Engineer: The surface this binder covers is mostly helical, with nonpolar side chains bordered by polar groups and loops. It belongs to an anti-sigma factor antagonist from Micromonospora.

Target: MPVIRVGGDLAYTTASPLRSEIDRELQAGPATLVLDFANLQFIDSTGLSIIVHTWREGLRDGVTLRLRAVPRFLETILDMTGVTNLLARSTSGDAPLGTEPDGQPTVTA

Starting 70-residue minibinder: PSKEEEKELKEKIKILKRFFRNTVKSMKLMGLKTEEEKLDYFKDELKKIGVNSYLSEEELSKLFKEVLNE

Co-folded model of the target and the binder:
């Protein structure tokens, strides 16, 4: 299960290397991709768009996106912009087998 | 709404406005010059996200305009 650690700034100025890393991990075809935000300090709309785009690409490719260690400011931004609701639409099942196992509507730390 | 709910909403809006200020900084680095250019870019970004949020697209745009005029 690949984990991409997104620390410091998730923004226009830092977007290109992160997009490349995400694309590489999605091409490997994992069941789950984790974005870890434990050290995230800053986000702009480019950063938010990367999260949404990663989710859409994962949905298309059968890869479940999970957000881990989401700080309160990011959780608030995701809630207020509707991204939390968007991401929850693909993770409705709690079934242990034959579905996305533990795809959680809870994306908090 | 209760007093506790109003206080929580105010704090959430404060965080959201900081996110908008971060976005305006990036828009300047992208070379967007006018308020109209920035608002158009912002609205396009909202469409990509799919506005299904606590705040409507109109409310989000209003808050963004407030940030542009600071």
């Amino acid at each position: 299960m690949p984990v991409i650690r997104v620390g410091g700034d998730l923004a226009y100025t830092t977007a290109s290397p992160l997009r490349s890393e995400i694309d590489r991990e999605l091409q490997a075809g994992p069941a789950t991709l984790v974005l870890d935000f434990a050290n995230l300090q800053f986000i702009d709309s480019t950063g938010l768009s990367i999260i949404v785009h990663t989710w859409r690409e994962g949905l298309r490719d059968g890869v479940t996106l999970r957000l881990r260690a989401v700080p309160r400011f990011l959780e608030t931004i995701l809630d207020m912009t509707g991204v939390t609701n968007l991401l929850a639409r693909s993770t409705s099942g709690d079934a242990p087998l034959g579905t996305e196992p533990d795809g959680q509507p809870t994306v908090t730390a | 709404p209760s007093k506790e709910e109003e206080k929580e909403l105010k704090e959430k809006i404060k965080i959201l406005k900081r996110f908008f200020r971060n976005t305006v900084k990036s828009m300047k680095l992208m070379g967007l010059k006018t308020e109209e250019e920035k608002l158009d870019y912002f609205k396009d970004e909202l469409k990509k996200i799919g506005v299904n949020s606590y705040l409507s697209e109109e409310e989000l745009s209003k808050l963004f305009k407030e940030v542009l005029n600071e």

Analyst: Every structure and binding outcome we discuss is computed, not measured.

Engineer: Each design mutates the running best, initially this starting binder. Take I15->W with S53->T. I15 rests against target F73, T76 and I77, and S53 against target T81. Better, worse or a tie?

Analyst: Far worse, by prediction. No reliable binding pose emerges. Tryptophan may be too bulky here, though either mutation could be responsible.

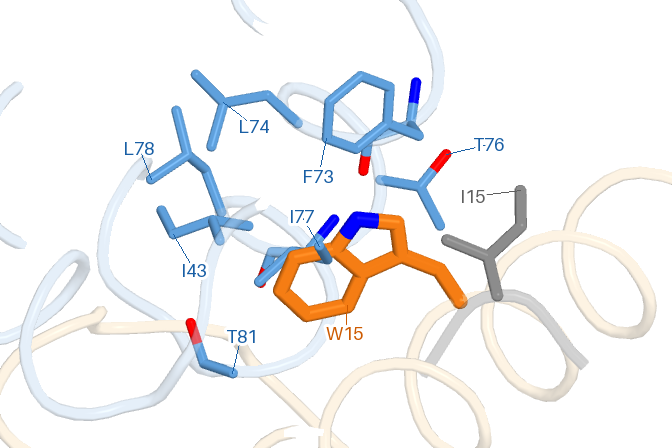
I15->W overlaid on the earlier pose near target F73, T76 and I77, with the old side chain gray, the new orange and target residues blue. Dashes in these pictures mark polar contacts in a single prediction; the text goes by what most predictions agree on, which may be fewer bonds.

Engineer: In helix 1, binder F19 meets target I43, D44, S45, L48 and I77, and T23 hydrogen-bonds to target S45's backbone. Binder Y41 grazes target S45 and T46. Would F19->W, T23->V and Y41->I disrupt binding?

Analyst: Yes, predicted binding is severely disrupted, and the pose is uncertain. A larger ring may crowd the site, and valine lacks threonine's hydrogen-bonding hydroxyl.

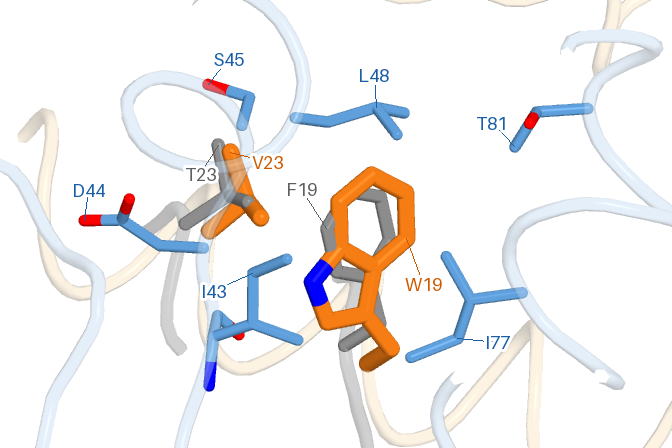
F19->W and T23->V overlaid on the earlier pose near target D44, S45 and L48.

Engineer: What's your verdict on I15->L, beside target F73, T76 and I77, with Y41->F, near target S45 and T46?

Analyst: A predicted hindrance. Leucine keeps target F73 and T76 but loses I77, while F41 only brushes target S45. Leucine's different branching may fit less well, though its effect isn't isolated.

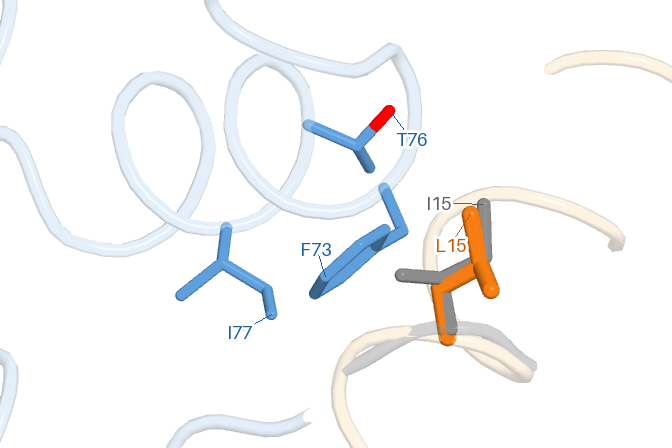
I15->L with target F73, T76 and I77.

Engineer: Binder L16 touches target M80, L29 touches target Y12, and E45 hydrogen-bonds to target S49. How does binding shift with L16->I, L29->G and E45->H?

Analyst: Predicted binding shifts sharply downward. I16 adds target I77, but G29 hardly reaches the tyrosine and H45 loses the hydrogen bond. Other contacts with target Y12, R56 and T81 also go, suggesting a broadly loosened interface.

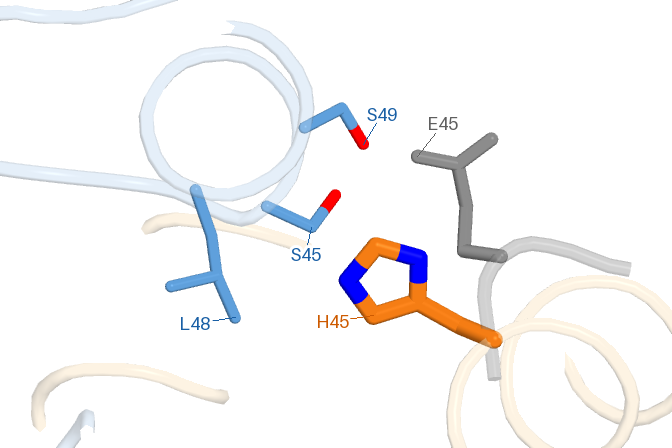
E45->H with target S45, L48 and S49.

Engineer: Are F19->L and M30->W likely to gain or lose affinity? F19 spans the patch around target L48, and M30 leans on target Y12.

Analyst: They're expected to lose a great deal. L19 retains only target D44 and I77, W30 has no lasting contact, and the binder's loop loses contacts with target T81 and N85. Leucine probably underfills the ring's space.

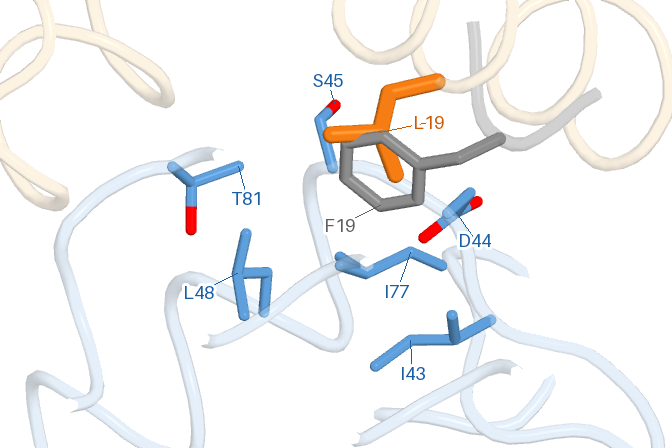
F19->L with target I43, D44, L48 and I77.

Engineer: How would you tag M30->F with S53->D? The original residues contact target Y12 and T81, respectively.

Analyst: Far worse in the prediction. With no dependable pose, contacts can't explain it. Placing aspartate's charge against the target might be costly.

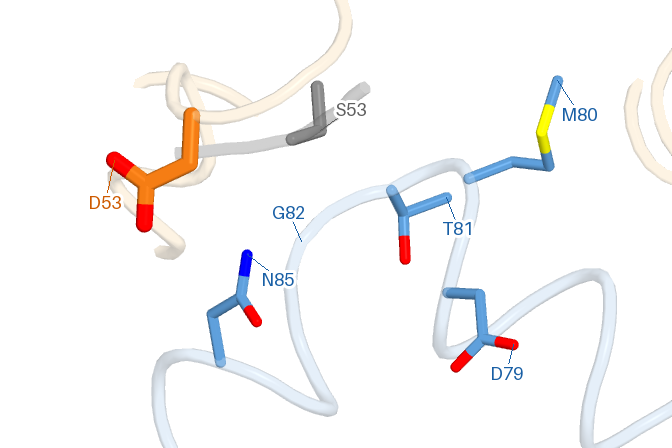
S53->D overlaid on the earlier pose near target D79, M80 and T81.

Engineer: Binder K12 lies against target T76 and M80, M30 against target Y12, and K48's backbone hydrogen-bonds to target R56. Would K12->E, M30->E and K48->R disrupt binding?

Analyst: Yes, greatly, as modelled. Both glutamates keep their packing partners and binder S53 adds target M80, but R48 loses the hydrogen bond. Added negative charge may also be unwelcome near target D79 and D44.

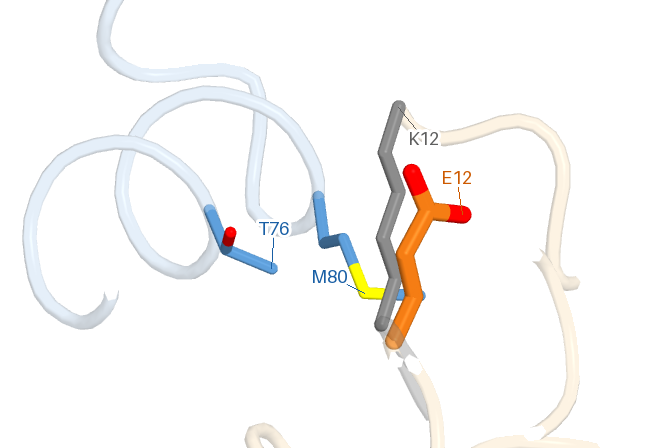
K12->E with target T76 and M80.

Engineer: Are S26->G and K48->S a help, a hindrance or neither? S26 touches target Y12 and hydrogen-bonds to target D44, while K48 makes that backbone bond.

Analyst: Neither, really: predicted binding is about the same. G26 largely gives up its contacts, S48 keeps the backbone bond, and binder E45 switches its hydrogen bond from target S49 to S45. The serine at 26 may be dispensable, or the effects may cancel.

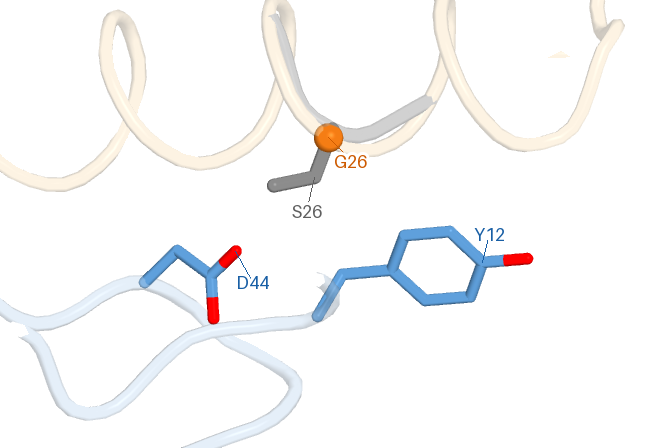
S26->G with target Y12 and D44.

Engineer: Binder L9 skims target M80. Binder N22 contacts target F42 and D44 and hydrogen-bonds to target I43's backbone. Does binding shift with L9->F and N22->D?

Analyst: It shifts downward in the prediction. F9 stays peripheral, while D22 loses the bond and close packing. Aspartate lacks asparagine's hydrogen-bond donor and may be repelled by target D44.

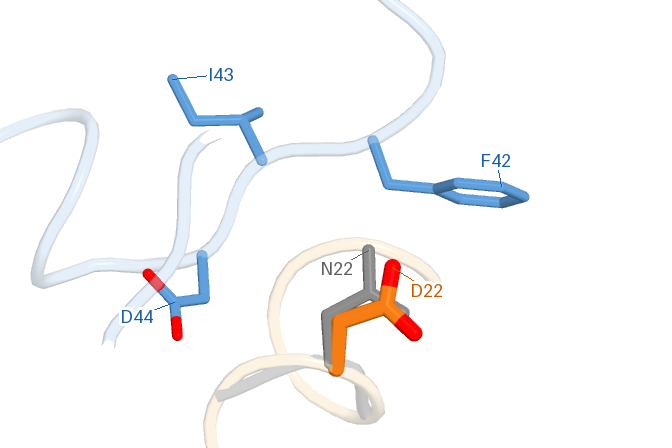
N22->D with target F42, I43 and D44.

Engineer: Assess K12->N with S26->K, replacing residues that meet target T76 and M80, and target Y12 and D44, respectively.

Analyst: A large affinity loss is expected. The binder has no convincing placement, so the cause is unclear. Lysine might be too long for a site where serine and glycine fit.

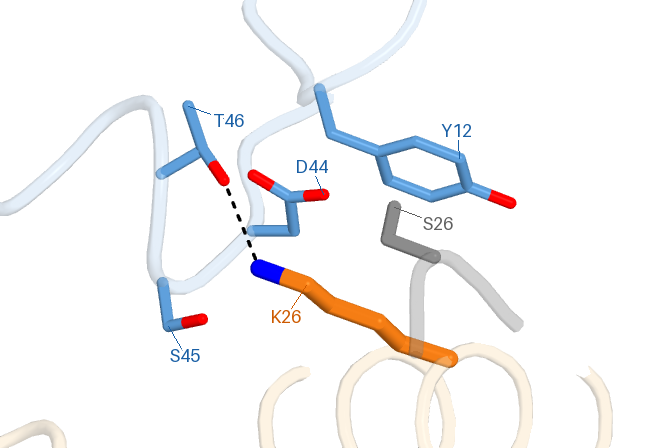
S26->K with target Y12, D44, S45 and T46.

Engineer: Better, worse or a tie for T23->E with K38->I? T23 bonds to target S45's backbone, and K38, in helix 2, has no persistent target contact.

Analyst: Far worse, as computed. E23 hydrogen-bonds to target S45 but sits near negatively charged target D44, suggesting repulsion. I38 stays uninvolved, and binder N22, S26 and K48 each lose an interaction.

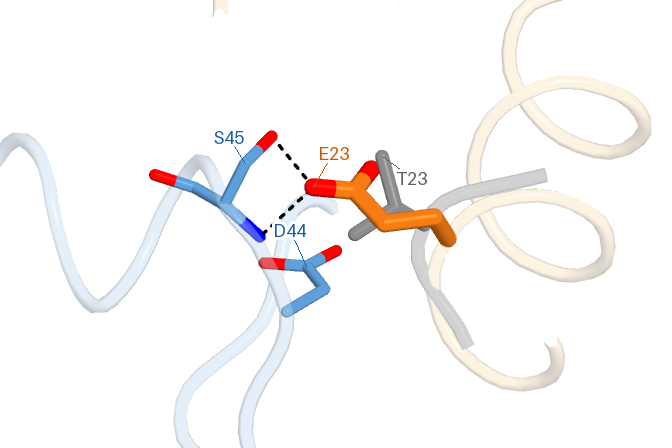
T23->E with target D44 and S45.

Engineer: Would T23->E disrupt binding when paired with M30->K? The old residues touch target S45 and Y12, respectively.

Analyst: Yes, modelled binding weakens. K30 keeps target Y12 and binder K12 gains a salt bridge to target D79, but binder F19, N22 and S26 lose some packing. E23 again lies near target D44, supporting the repulsion idea.

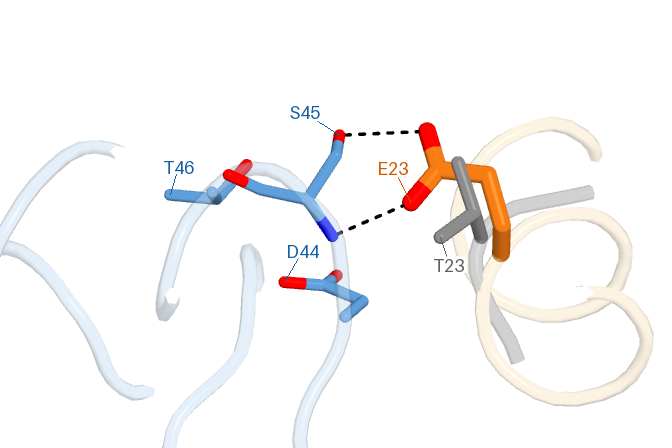
T23->E with target D44, S45 and T46.

Engineer: Your verdict on K48->A with S61->L? K48's backbone bonds to target R56, while S61, in helix 3, has no regular target partner.

Analyst: A predicted help, and both mutations enter the running best. A48 keeps the bond, L61 stays off the interface, and binder E45 trades target S49 for S45. Those contacts don't explain the gain. Both new residues favor helices, so they may steady the fold.

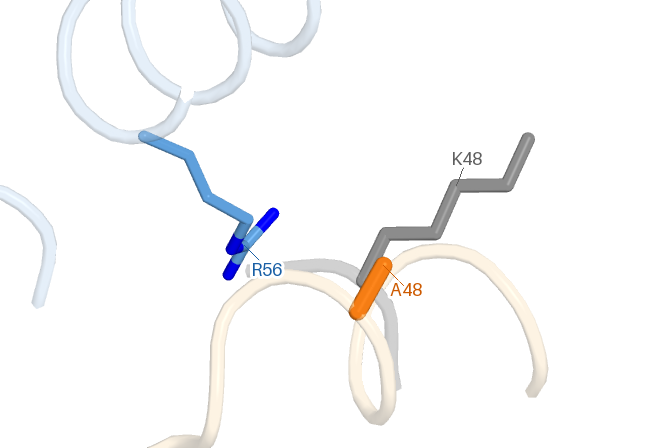
K48->A with target R56.

Engineer: How does binding shift on adding F42->M in helix 2 and V51->G in the following loop? Neither old residue consistently touches the target.

Analyst: Upward, by prediction, so both carry forward. M42 grazes target S45, and G51 brushes target T81, G82, V83 and L86. Binder I49 gains target V52, and binder N52 forms a backbone-to-backbone hydrogen bond with target G82. Glycine's flexibility may let the loop settle closer, though methionine could contribute.

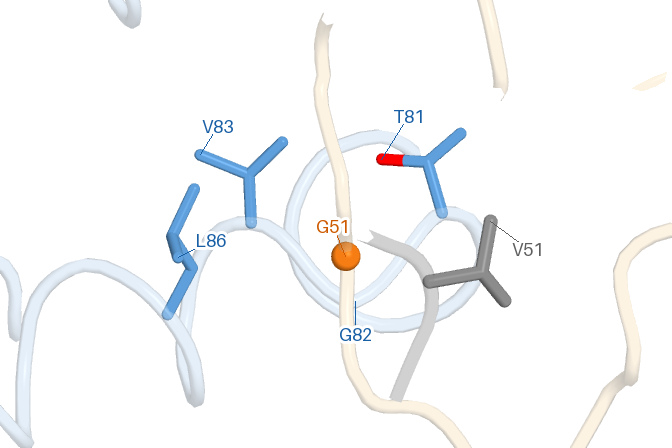
V51->G with target T81, G82, V83 and L86.

Engineer: G51 now has those light contacts, and N52's backbone bonds to target G82 and N85. Would G51->V with N52->Y gain or lose affinity?

Analyst: It's expected to lose affinity. Y52 keeps the bond to target N85, lies against target N85, L86 and R89, and hydrogen-bonds to that arginine. But the bond to target G82 goes, V51 disengages, and binder I49 changes partners, losing its backbone bond to target R56. Loop shape may outweigh added contacts.

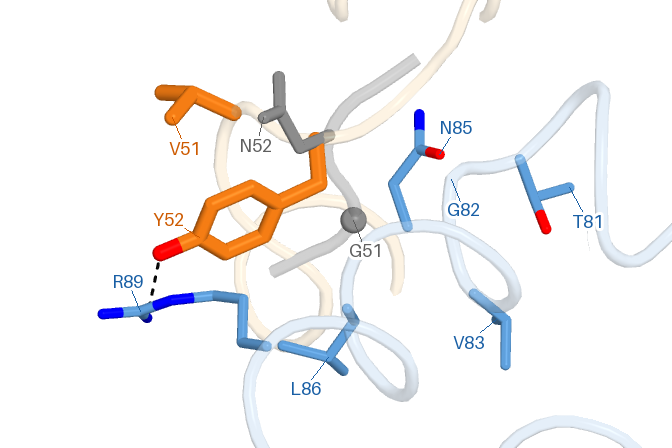
G51->V and N52->Y with target G82, N85, L86 and R89.

Engineer: Tag I15->V, E57->L and L60->K. I15 contacts target F73, T76 and I77. In helix 3, E57 has no stable target contact and L60 skims target M80 and T81.

Analyst: Better, as predicted, and all three are kept. V15 retains isoleucine's partners, L57 stays clear, and K60 grazes target M80. Binder I49 moves from target V52 to T81, G82 and V83, while binder N52 loses its bond to target G82. Valine branches near the backbone like isoleucine, which may preserve the fit, but the gain's source is unclear.

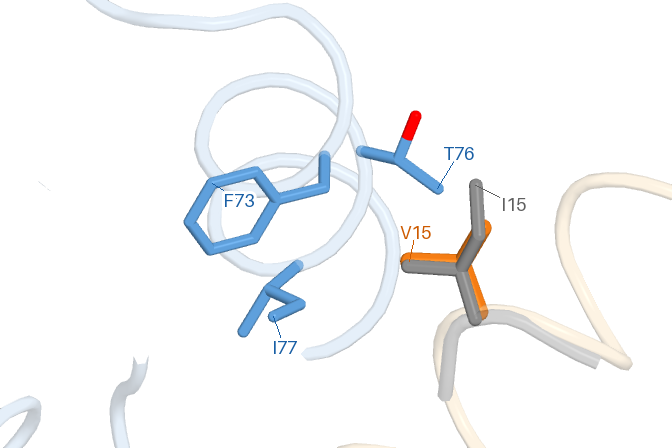
I15->V with target F73, T76 and I77.

Engineer: Which design is best overall?

Analyst: The one carrying I15->V, F42->M, K48->A, V51->G, E57->L, L60->K and S61->L. It is predicted to bind far better than the start, with a confidently modelled interface.

Its sequence: PSKEEEKELKEKIKVLKRFFRNTVKSMKLMGLKTEEEKLDYMKDELKAIGGNSYLSLEEKLKLFKEVLNE

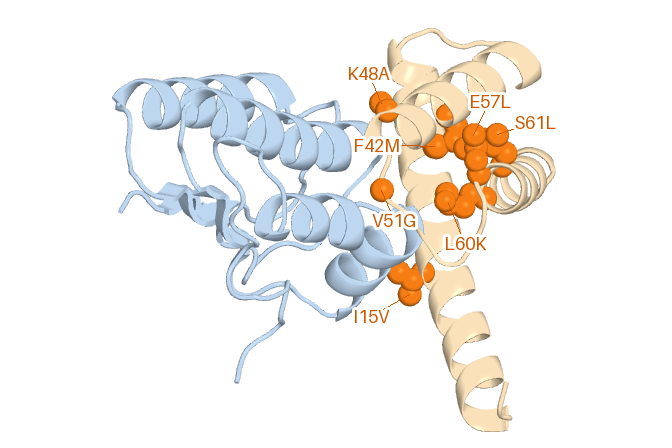
The final complex, with the target pale blue, the binder pale orange and side chains that differ from the start as orange spheres.

Engineer: What does this target want from a binder?

Analyst: The predictions favor a nonpolar face on helix 1: valine or isoleucine at 15 against target F73, T76 and I77, leucine at 16 against target M80, and phenylalanine at 19 reaching target L48. Neutral hydrogen-bonding residues, binder N22, T23 and S26, suit target I43 to S45, while binder L29 and M30 cover target Y12. Binder positions 48 to 52 offer backbone bonds to target R56, N85 and R89, with small residues favored at 48 and 51.

Because mutations come in groups, individual preferences remain inferences. Still, the predictions argue against tryptophan at 15 or 19, leucine at either, a long side chain at 26, and negative charge at 22 or 23, beside target D44.